# Antibody replacements against a Microscillaceae PH domain-containing protein

The target is a PH domain-containing protein from Microscillaceae bacterium.

Target sequence: MEKIEFAYVNTFGFQKNENLFVFKLLGQDQEFYIALDNLAAKTWIVKIVQCYREYVNLSFVFDSQFQVINIIE

Starting antibody Fv, with each chain numbered sequentially: VH: EVQLQESGAELMKPGASVKISCKATGYSVTDHLMEWIKQRPGHSLEWIGEIDVKFGSTYYNEKVKGKVTFTADASSNTAYMQLSSLTSEDSAVYYCARLGTSTAYWGQGTTLTVSS VL: DIELTQSPATLSVTPGDSVSLSCRASQSVLNLLHWYQQKSHESPRLLIKYATELMSGIPSRFSGSGSGTDFTLSINSVETEDFGVYFCQQLVQLPLTFGGGTKLDIK

Every structure and binding outcome here is predicted by computation, and none is measured.

## Step 1: heavy Thr101→Ile and light Leu32→Gln

With heavy Thr101→Ile and light Leu32→Gln, the modelled interface deteriorates sharply. In the starting design, Thr101 in CDR-H3 rests against target Val49, Gln50 and Arg53, while Leu32 in CDR-L1 covers target Val46 and Val49. The variant cannot be placed reliably on the target, so neither replacement can be singled out. The starting design remains the template, the best design so far, on which the next step builds.

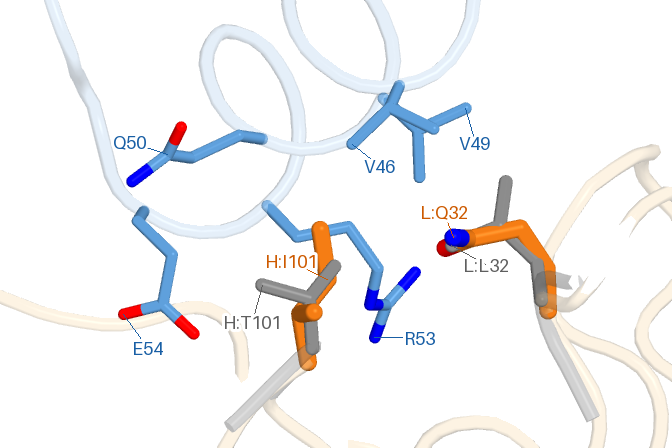
Heavy Thr101→Ile and light Leu32→Gln, with old side chains gray, new ones orange, and target Val46, Val49, Gln50, Arg53 and Glu54 blue. Only one of the repeated predictions is pictured each time, with dashes for its possible hydrogen bonds; the text counts only contacts that most of the models share.

## Step 2: heavy Tyr59→Lys

Heavy Tyr59→Lys makes the antibody more likely to bind, by the model. The CDR-H2 tyrosine has no stable partner, whereas lysine hydrogen-bonds to target Tyr52 and to both the backbone and side chain of target Asn10. Its flexible reach probably finds acceptors that a rigid ring misses. Although light Leu94 loses its contact with target Tyr52, Lys59 joins the template.

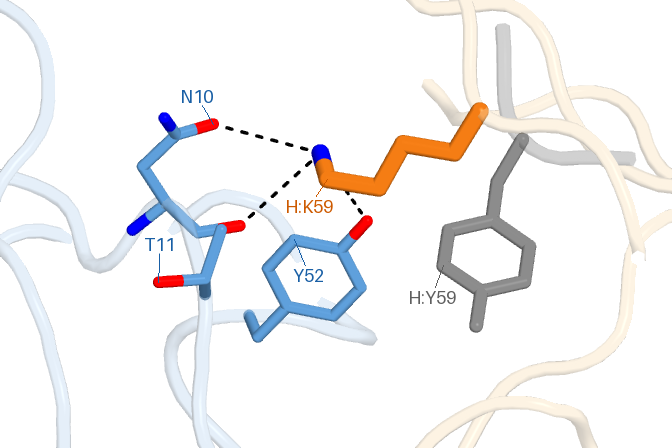
Heavy Tyr59→Lys beside target Asn10, Thr11 and Tyr52.

## Step 3: heavy Lys59→Tyr and light Asn31→Asp

Pairing heavy Lys59→Tyr with light Asn31→Asp causes the modelled interface to deteriorate. Light position 31 goes from grazing target Val46 to forming a salt bridge with target Lys42, but the bonds from heavy Lys59 to target Asn10 and Tyr52 disappear. That loss seems to outweigh the gain, and the template stands.

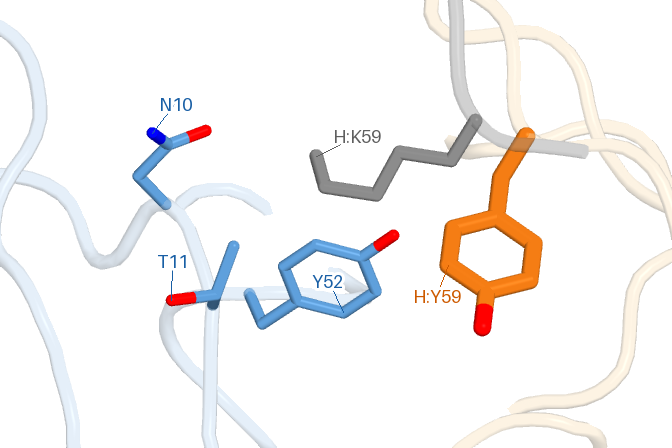
Heavy Lys59→Tyr with target Asn10, Thr11 and Tyr52.

## Step 4: heavy Ser102→Ala and light Leu30→Arg

After heavy Ser102→Ala and light Leu30→Arg, the model finds binding far less likely. The antibody docks differently. Light position 30 trades packing against target Lys42 and Ile45 for a hydrogen bond to the target Phe6 backbone, and heavy position 102 leaves target Glu54 to bond through its backbone to target Asp29. Arginine may be unwelcome beside a lysine and a nonpolar patch, but its effect is not isolated. Both replacements are dropped.

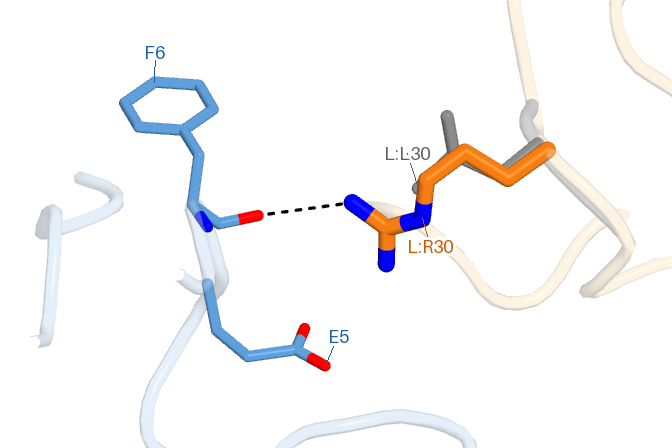
Light Leu30→Arg near target Glu5 and Phe6, with the old binder overlaid on the new pose.

## Step 5: heavy Phe55→Tyr and Gly100→Asn

Heavy Phe55→Tyr and Gly100→Asn together improve the modelled interface. In CDR-H2, phenylalanine lies against only target Leu26 in the template, while tyrosine also meets target Tyr8 and Tyr55. In CDR-H3, glycine merely skirts target Arg53 and Glu54, while asparagine supplies a side chain that touches and hydrogen-bonds to Glu54. Both enter the template.

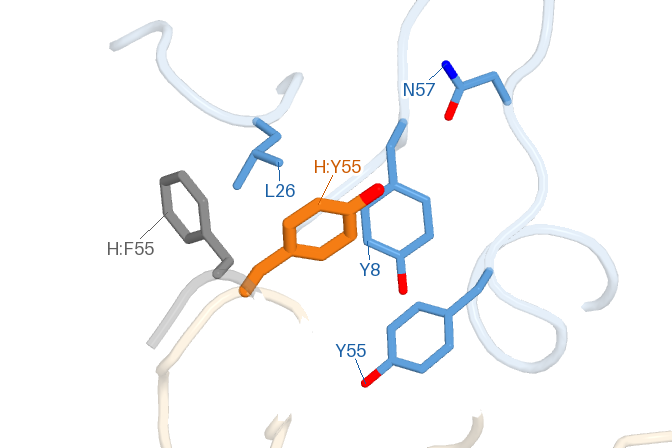
Heavy Phe55→Tyr among target Tyr8, Leu26, Tyr55 and Asn57.

## Step 6: heavy Leu33→Ile, Asn100→Phe and Thr101→Lys, and light Ser28→Gly

This step combines heavy Leu33→Ile, Asn100→Phe and Thr101→Lys with light Ser28→Gly, and the modelled interface deteriorates greatly. Ile33 keeps target Tyr52 and Tyr55 but loses Arg53. Phe100 leans on target Arg53 and gives up the bond to Glu54, while Lys101 abandons target Gln50 and Arg53. Gly28 loses only a faint touch on target Phe14. The weakened hold around the target helix is a plausible cause, and the template is unchanged.

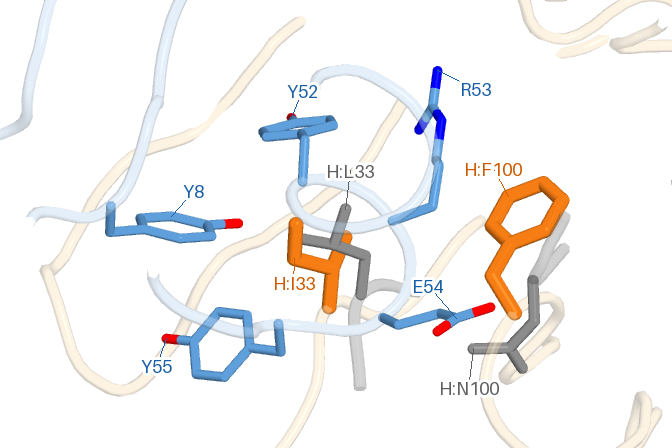
Heavy Leu33→Ile and Asn100→Phe with target Tyr8, Tyr52, Arg53, Glu54 and Tyr55.

## Step 7: heavy Asp31→Phe and Leu33→Val

By the model, heavy Asp31→Phe with Leu33→Val, both in CDR-H1, leaves the antibody much less likely to bind. Position 31 stays peripheral, so the new ring finds little to cover. Val33 retains target Tyr52, Arg53 and Tyr55 and adds a backbone bond to Arg53, but heavy Leu99 loses its own bond to that arginine. The shorter side chain may shift how neighbouring loops sit. Neither replacement is kept.

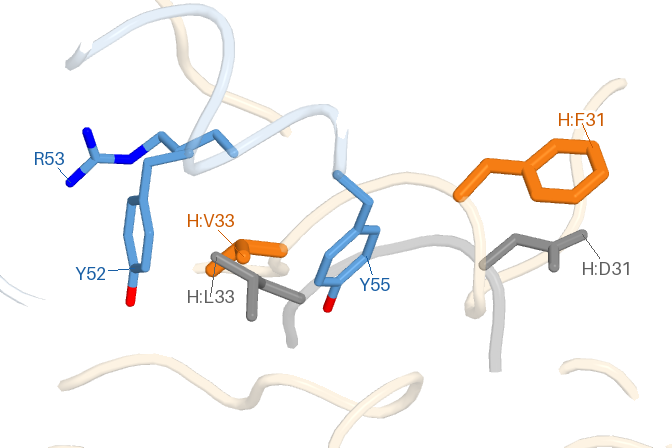
Heavy Leu33→Val and Asp31→Phe near target Tyr52, Arg53 and Tyr55.

## Step 8: heavy Tyr55→Phe

When heavy Tyr55→Phe is made alone, the modelled interface deteriorates. The ring still meets target Tyr8 and Leu26, but without the hydroxyl it no longer engages target Tyr55. This isolates one half of step 5 and shows that the heavy-chain tyrosine contributes to the prediction, so it stays.

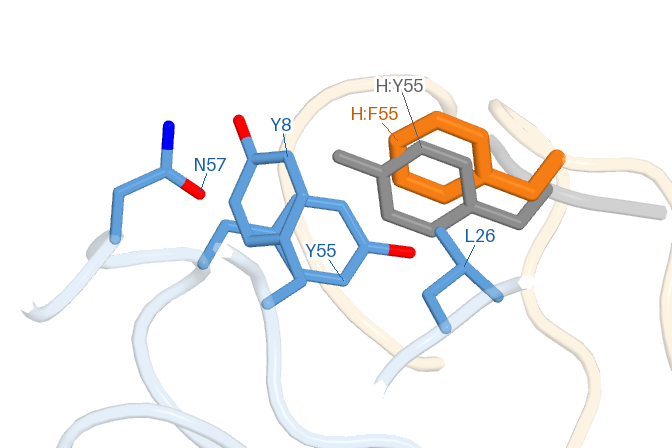
Heavy Tyr55→Phe among target Tyr8, Leu26, Tyr55 and Asn57.

## Step 9: light Gln27→Trp

Light Gln27→Trp leaves the modelled interface about as good as before. Glutamine in CDR-L1 only brushes target Phe14, whereas the broad indole lies against target Phe14 and Lys16. Extra contact does not guarantee a better design, and the template keeps glutamine.

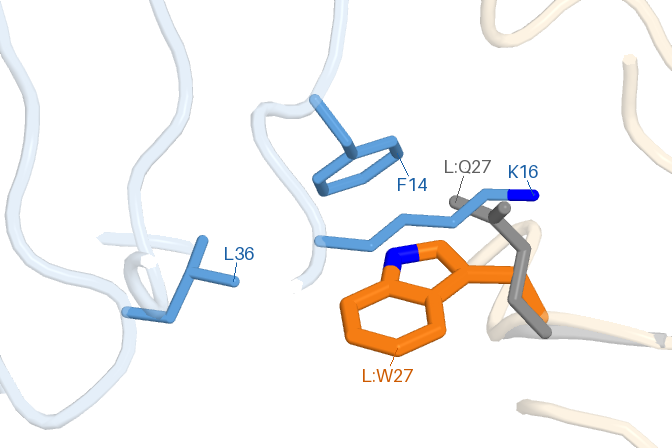
Light Gln27→Trp beside target Phe14, Lys16 and Leu36.

## Step 10: heavy Val29→Ile

With heavy Val29→Ile, the antibody is about equally likely to bind, by the model. Neither side chain makes lasting contact with the target from this CDR-H1 position, which fits the neutral result. Valine stays.

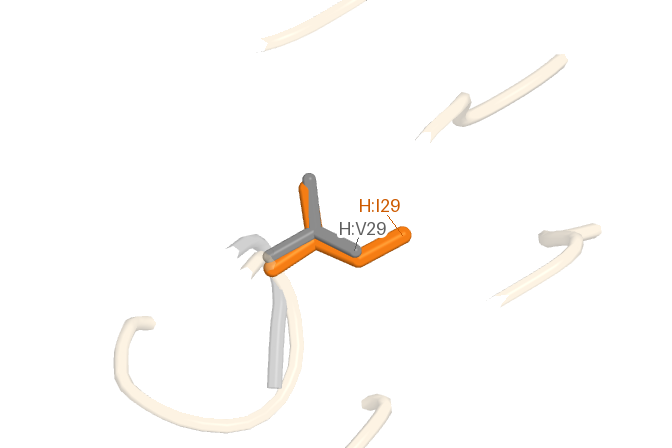
Heavy Val29→Ile, with no target residue near enough to draw.

## Step 11: heavy Leu33→Thr and Thr101→Asn

Heavy Leu33→Thr plus Thr101→Asn brings a steep deterioration of the modelled interface. Position 33 exchanges its packing across target Tyr52, Arg53 and Tyr55 for hydrogen bonding to that last tyrosine. Position 101 leaves target Arg53 and bonds to target Gln50 and Glu54, while heavy Asn100 loses its bond to Glu54. The new polar contacts apparently cannot repay the lost packing, and the pair is discarded.

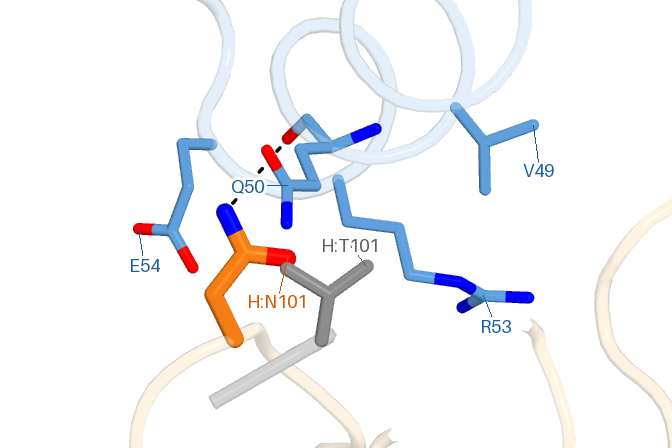
Heavy Thr101→Asn with target Val49, Gln50, Arg53 and Glu54.

## Step 12: light Leu32→Asn

On its own, light Leu32→Asn makes binding far less likely, by the model. Contact with target Val46 and Val49 vanishes, asparagine finds no steady partner, and the antibody sits differently. A small polar amide is probably a poor cover for these nonpolar side chains. The template retains leucine.

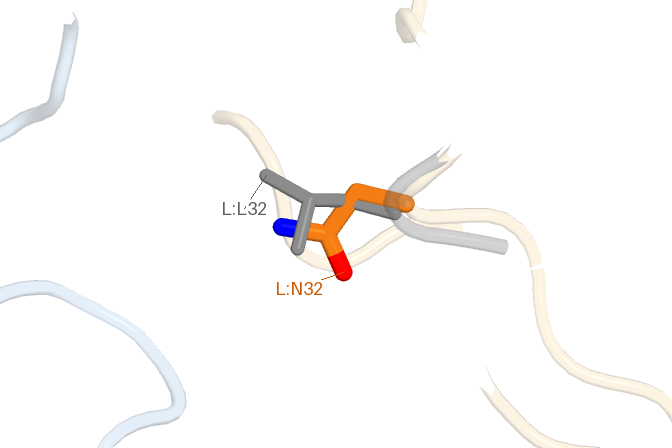
Light Leu32→Asn, with the old binder overlaid on the new pose and no target residue near enough to draw.

## Step 13: light Leu32→Tyr

With light Leu32→Tyr, the modelled interface deteriorates severely. The docking changes, and tyrosine hydrogen-bonds to target Gln28 instead of covering the valines. Together with step 12, this suggests that the site needs both nonpolar character and moderate size. Leucine stays.

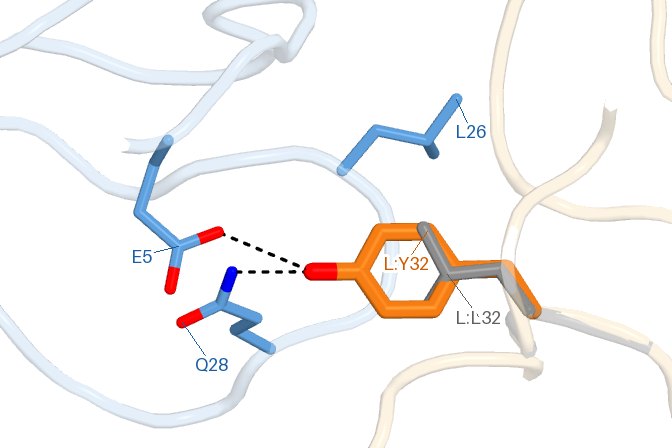
Light Leu32→Tyr near target Glu5, Leu26 and Gln28, with the old binder overlaid on the new pose.

## Step 14: heavy Lys54→Arg and Leu99→Ile, and light Gln27→Trp and Leu30→Ile

Combining heavy Lys54→Arg and Leu99→Ile with light Gln27→Trp and Leu30→Ile improves the modelled interface. Arg54 rests on target Tyr55 as lysine does, and Ile99 preserves the backbone bond to target Arg53. Trp27 again spreads over target Phe14 and Lys16, and Ile30 adds target Val46 to Lys42 and Ile45. Broader nonpolar coverage may help, but tryptophan alone is neutral in step 9, and no single replacement can take the credit. All four join the template.

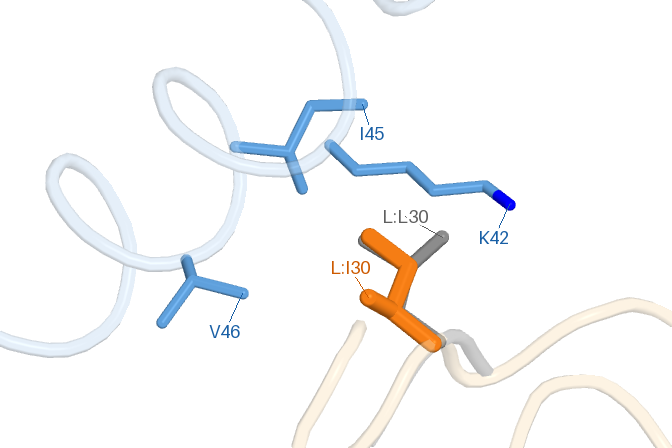
Light Leu30→Ile against target Lys42, Ile45 and Val46.

## Step 15: light Leu91→Val

Light Leu91→Val yields an antibody much less likely to bind, by the model. This CDR-L3 leucine only grazes target Val49 and Arg53, and valine grazes Val49 alone. Heavy Thr101 also slips off target Val49 while gaining bonds to target Glu54. These modest changes do not explain so large a drop. Leucine is retained.

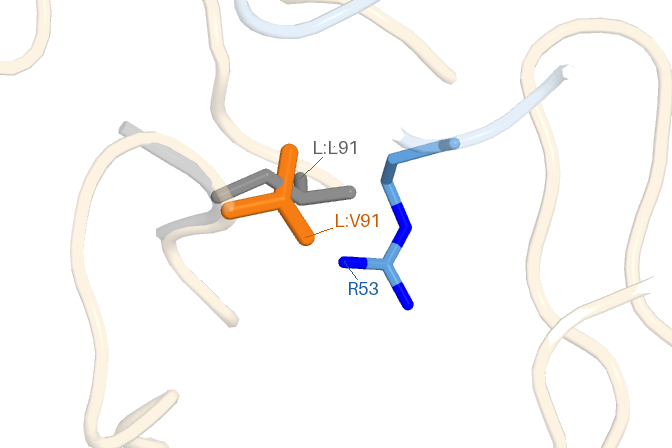
Light Leu91→Val near target Arg53.

## Step 16: heavy Glu50→Gln and Asp52→Lys, and light Leu32→Gln and Tyr50→Arg

Under heavy Glu50→Gln and Asp52→Lys with light Leu32→Gln and Tyr50→Arg, the modelled interface deteriorates. Uncharged heavy Gln50 loses the salt bridge to target Arg53. Heavy Lys52 bonds to target Asn10 instead of target Tyr55, while heavy Lys59 loses its bonds to the Asn10 backbone and target Tyr52. Light Gln32 holds target Val46 but not Val49, and light Arg50 lacks even the tyrosine's faint contacts. Any of these losses may matter, and none of the replacements is kept.

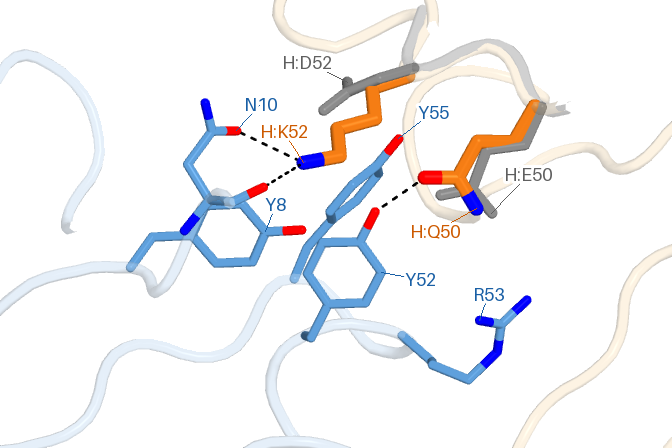
Heavy Asp52→Lys and Glu50→Gln with target Tyr8, Asn10, Tyr52, Arg53 and Tyr55.

## Step 17: heavy Asn100→Ser

After heavy Asn100→Ser, the modelled interface holds roughly steady. Asparagine rests against target Arg53 in the current template, whereas serine hydrogen-bonds to target Glu54. Either small polar residue seems acceptable, and the template keeps asparagine.

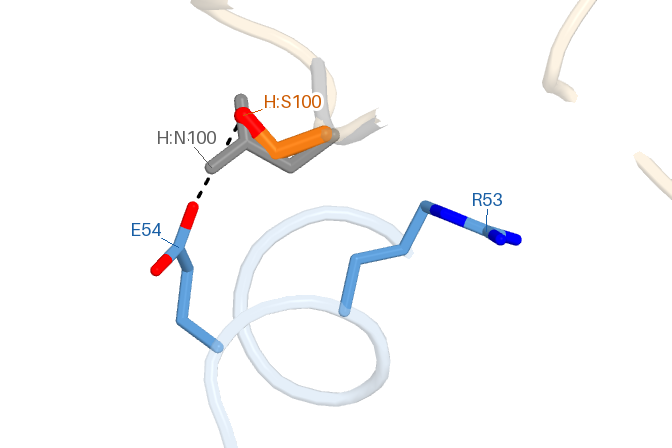
Heavy Asn100→Ser beside target Arg53 and Glu54.

## The resulting design

The best design is the template from step 14, which has a confidently predicted interface and is far more likely to bind than the start, by the model. It carries heavy Lys54→Arg, Phe55→Tyr, Tyr59→Lys, Leu99→Ile and Gly100→Asn, plus light Gln27→Trp and Leu30→Ile.

Final sequences: VH: EVQLQESGAELMKPGASVKISCKATGYSVTDHLMEWIKQRPGHSLEWIGEIDVRYGSTKYNEKVKGKVTFTADASSNTAYMQLSSLTSEDSAVYYCARINTSTAYWGQGTTLTVSS VL: DIELTQSPATLSVTPGDSVSLSCRASWSVINLLHWYQQKSHESPRLLIKYATELMSGIPSRFSGSGSGTDFTLSINSVETEDFGVYFCQQLVQLPLTFGGGTKLDIK

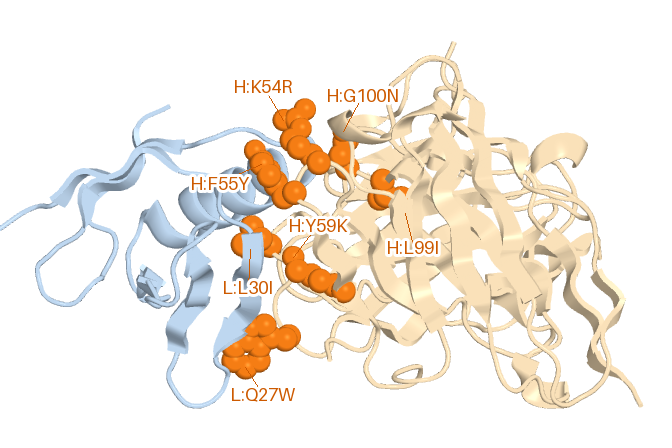
The whole final complex, with the target pale blue, the binder pale orange and side chains that differ from the start as orange spheres.

## What this target wants from a binder

The predictions favor a heavy chain that surrounds target Tyr52, Arg53 and Tyr55. Heavy Leu33 packs across all three, acidic heavy Glu35 and Glu50 pair with the arginine, and the backbone at heavy 99 bonds to it. Heavy Asp52 and Arg54 engage target Tyr55. The clearest individual gains are lysine at heavy 59, reaching target Asn10 and Tyr52, and tyrosine at heavy 55, against target Tyr8, Leu26 and Tyr55. Heavy 100 accepts asparagine or serine.

On the light chain, the predictions favor medium-sized aliphatic side chains at 30 and 32 over target Ile45, Val46 and Val49, especially leucine at 32. Light Val92 and Gln93 hold target Phe14, beside which light Trp27 is tolerated.

They disfavor polar or bulky residues at light 32 and shortening light Leu91, despite its sparse contacts. Replacing heavy Leu33, Glu50 or Thr101, or putting arginine at light 30, also looks risky, although that evidence comes only from combined replacements.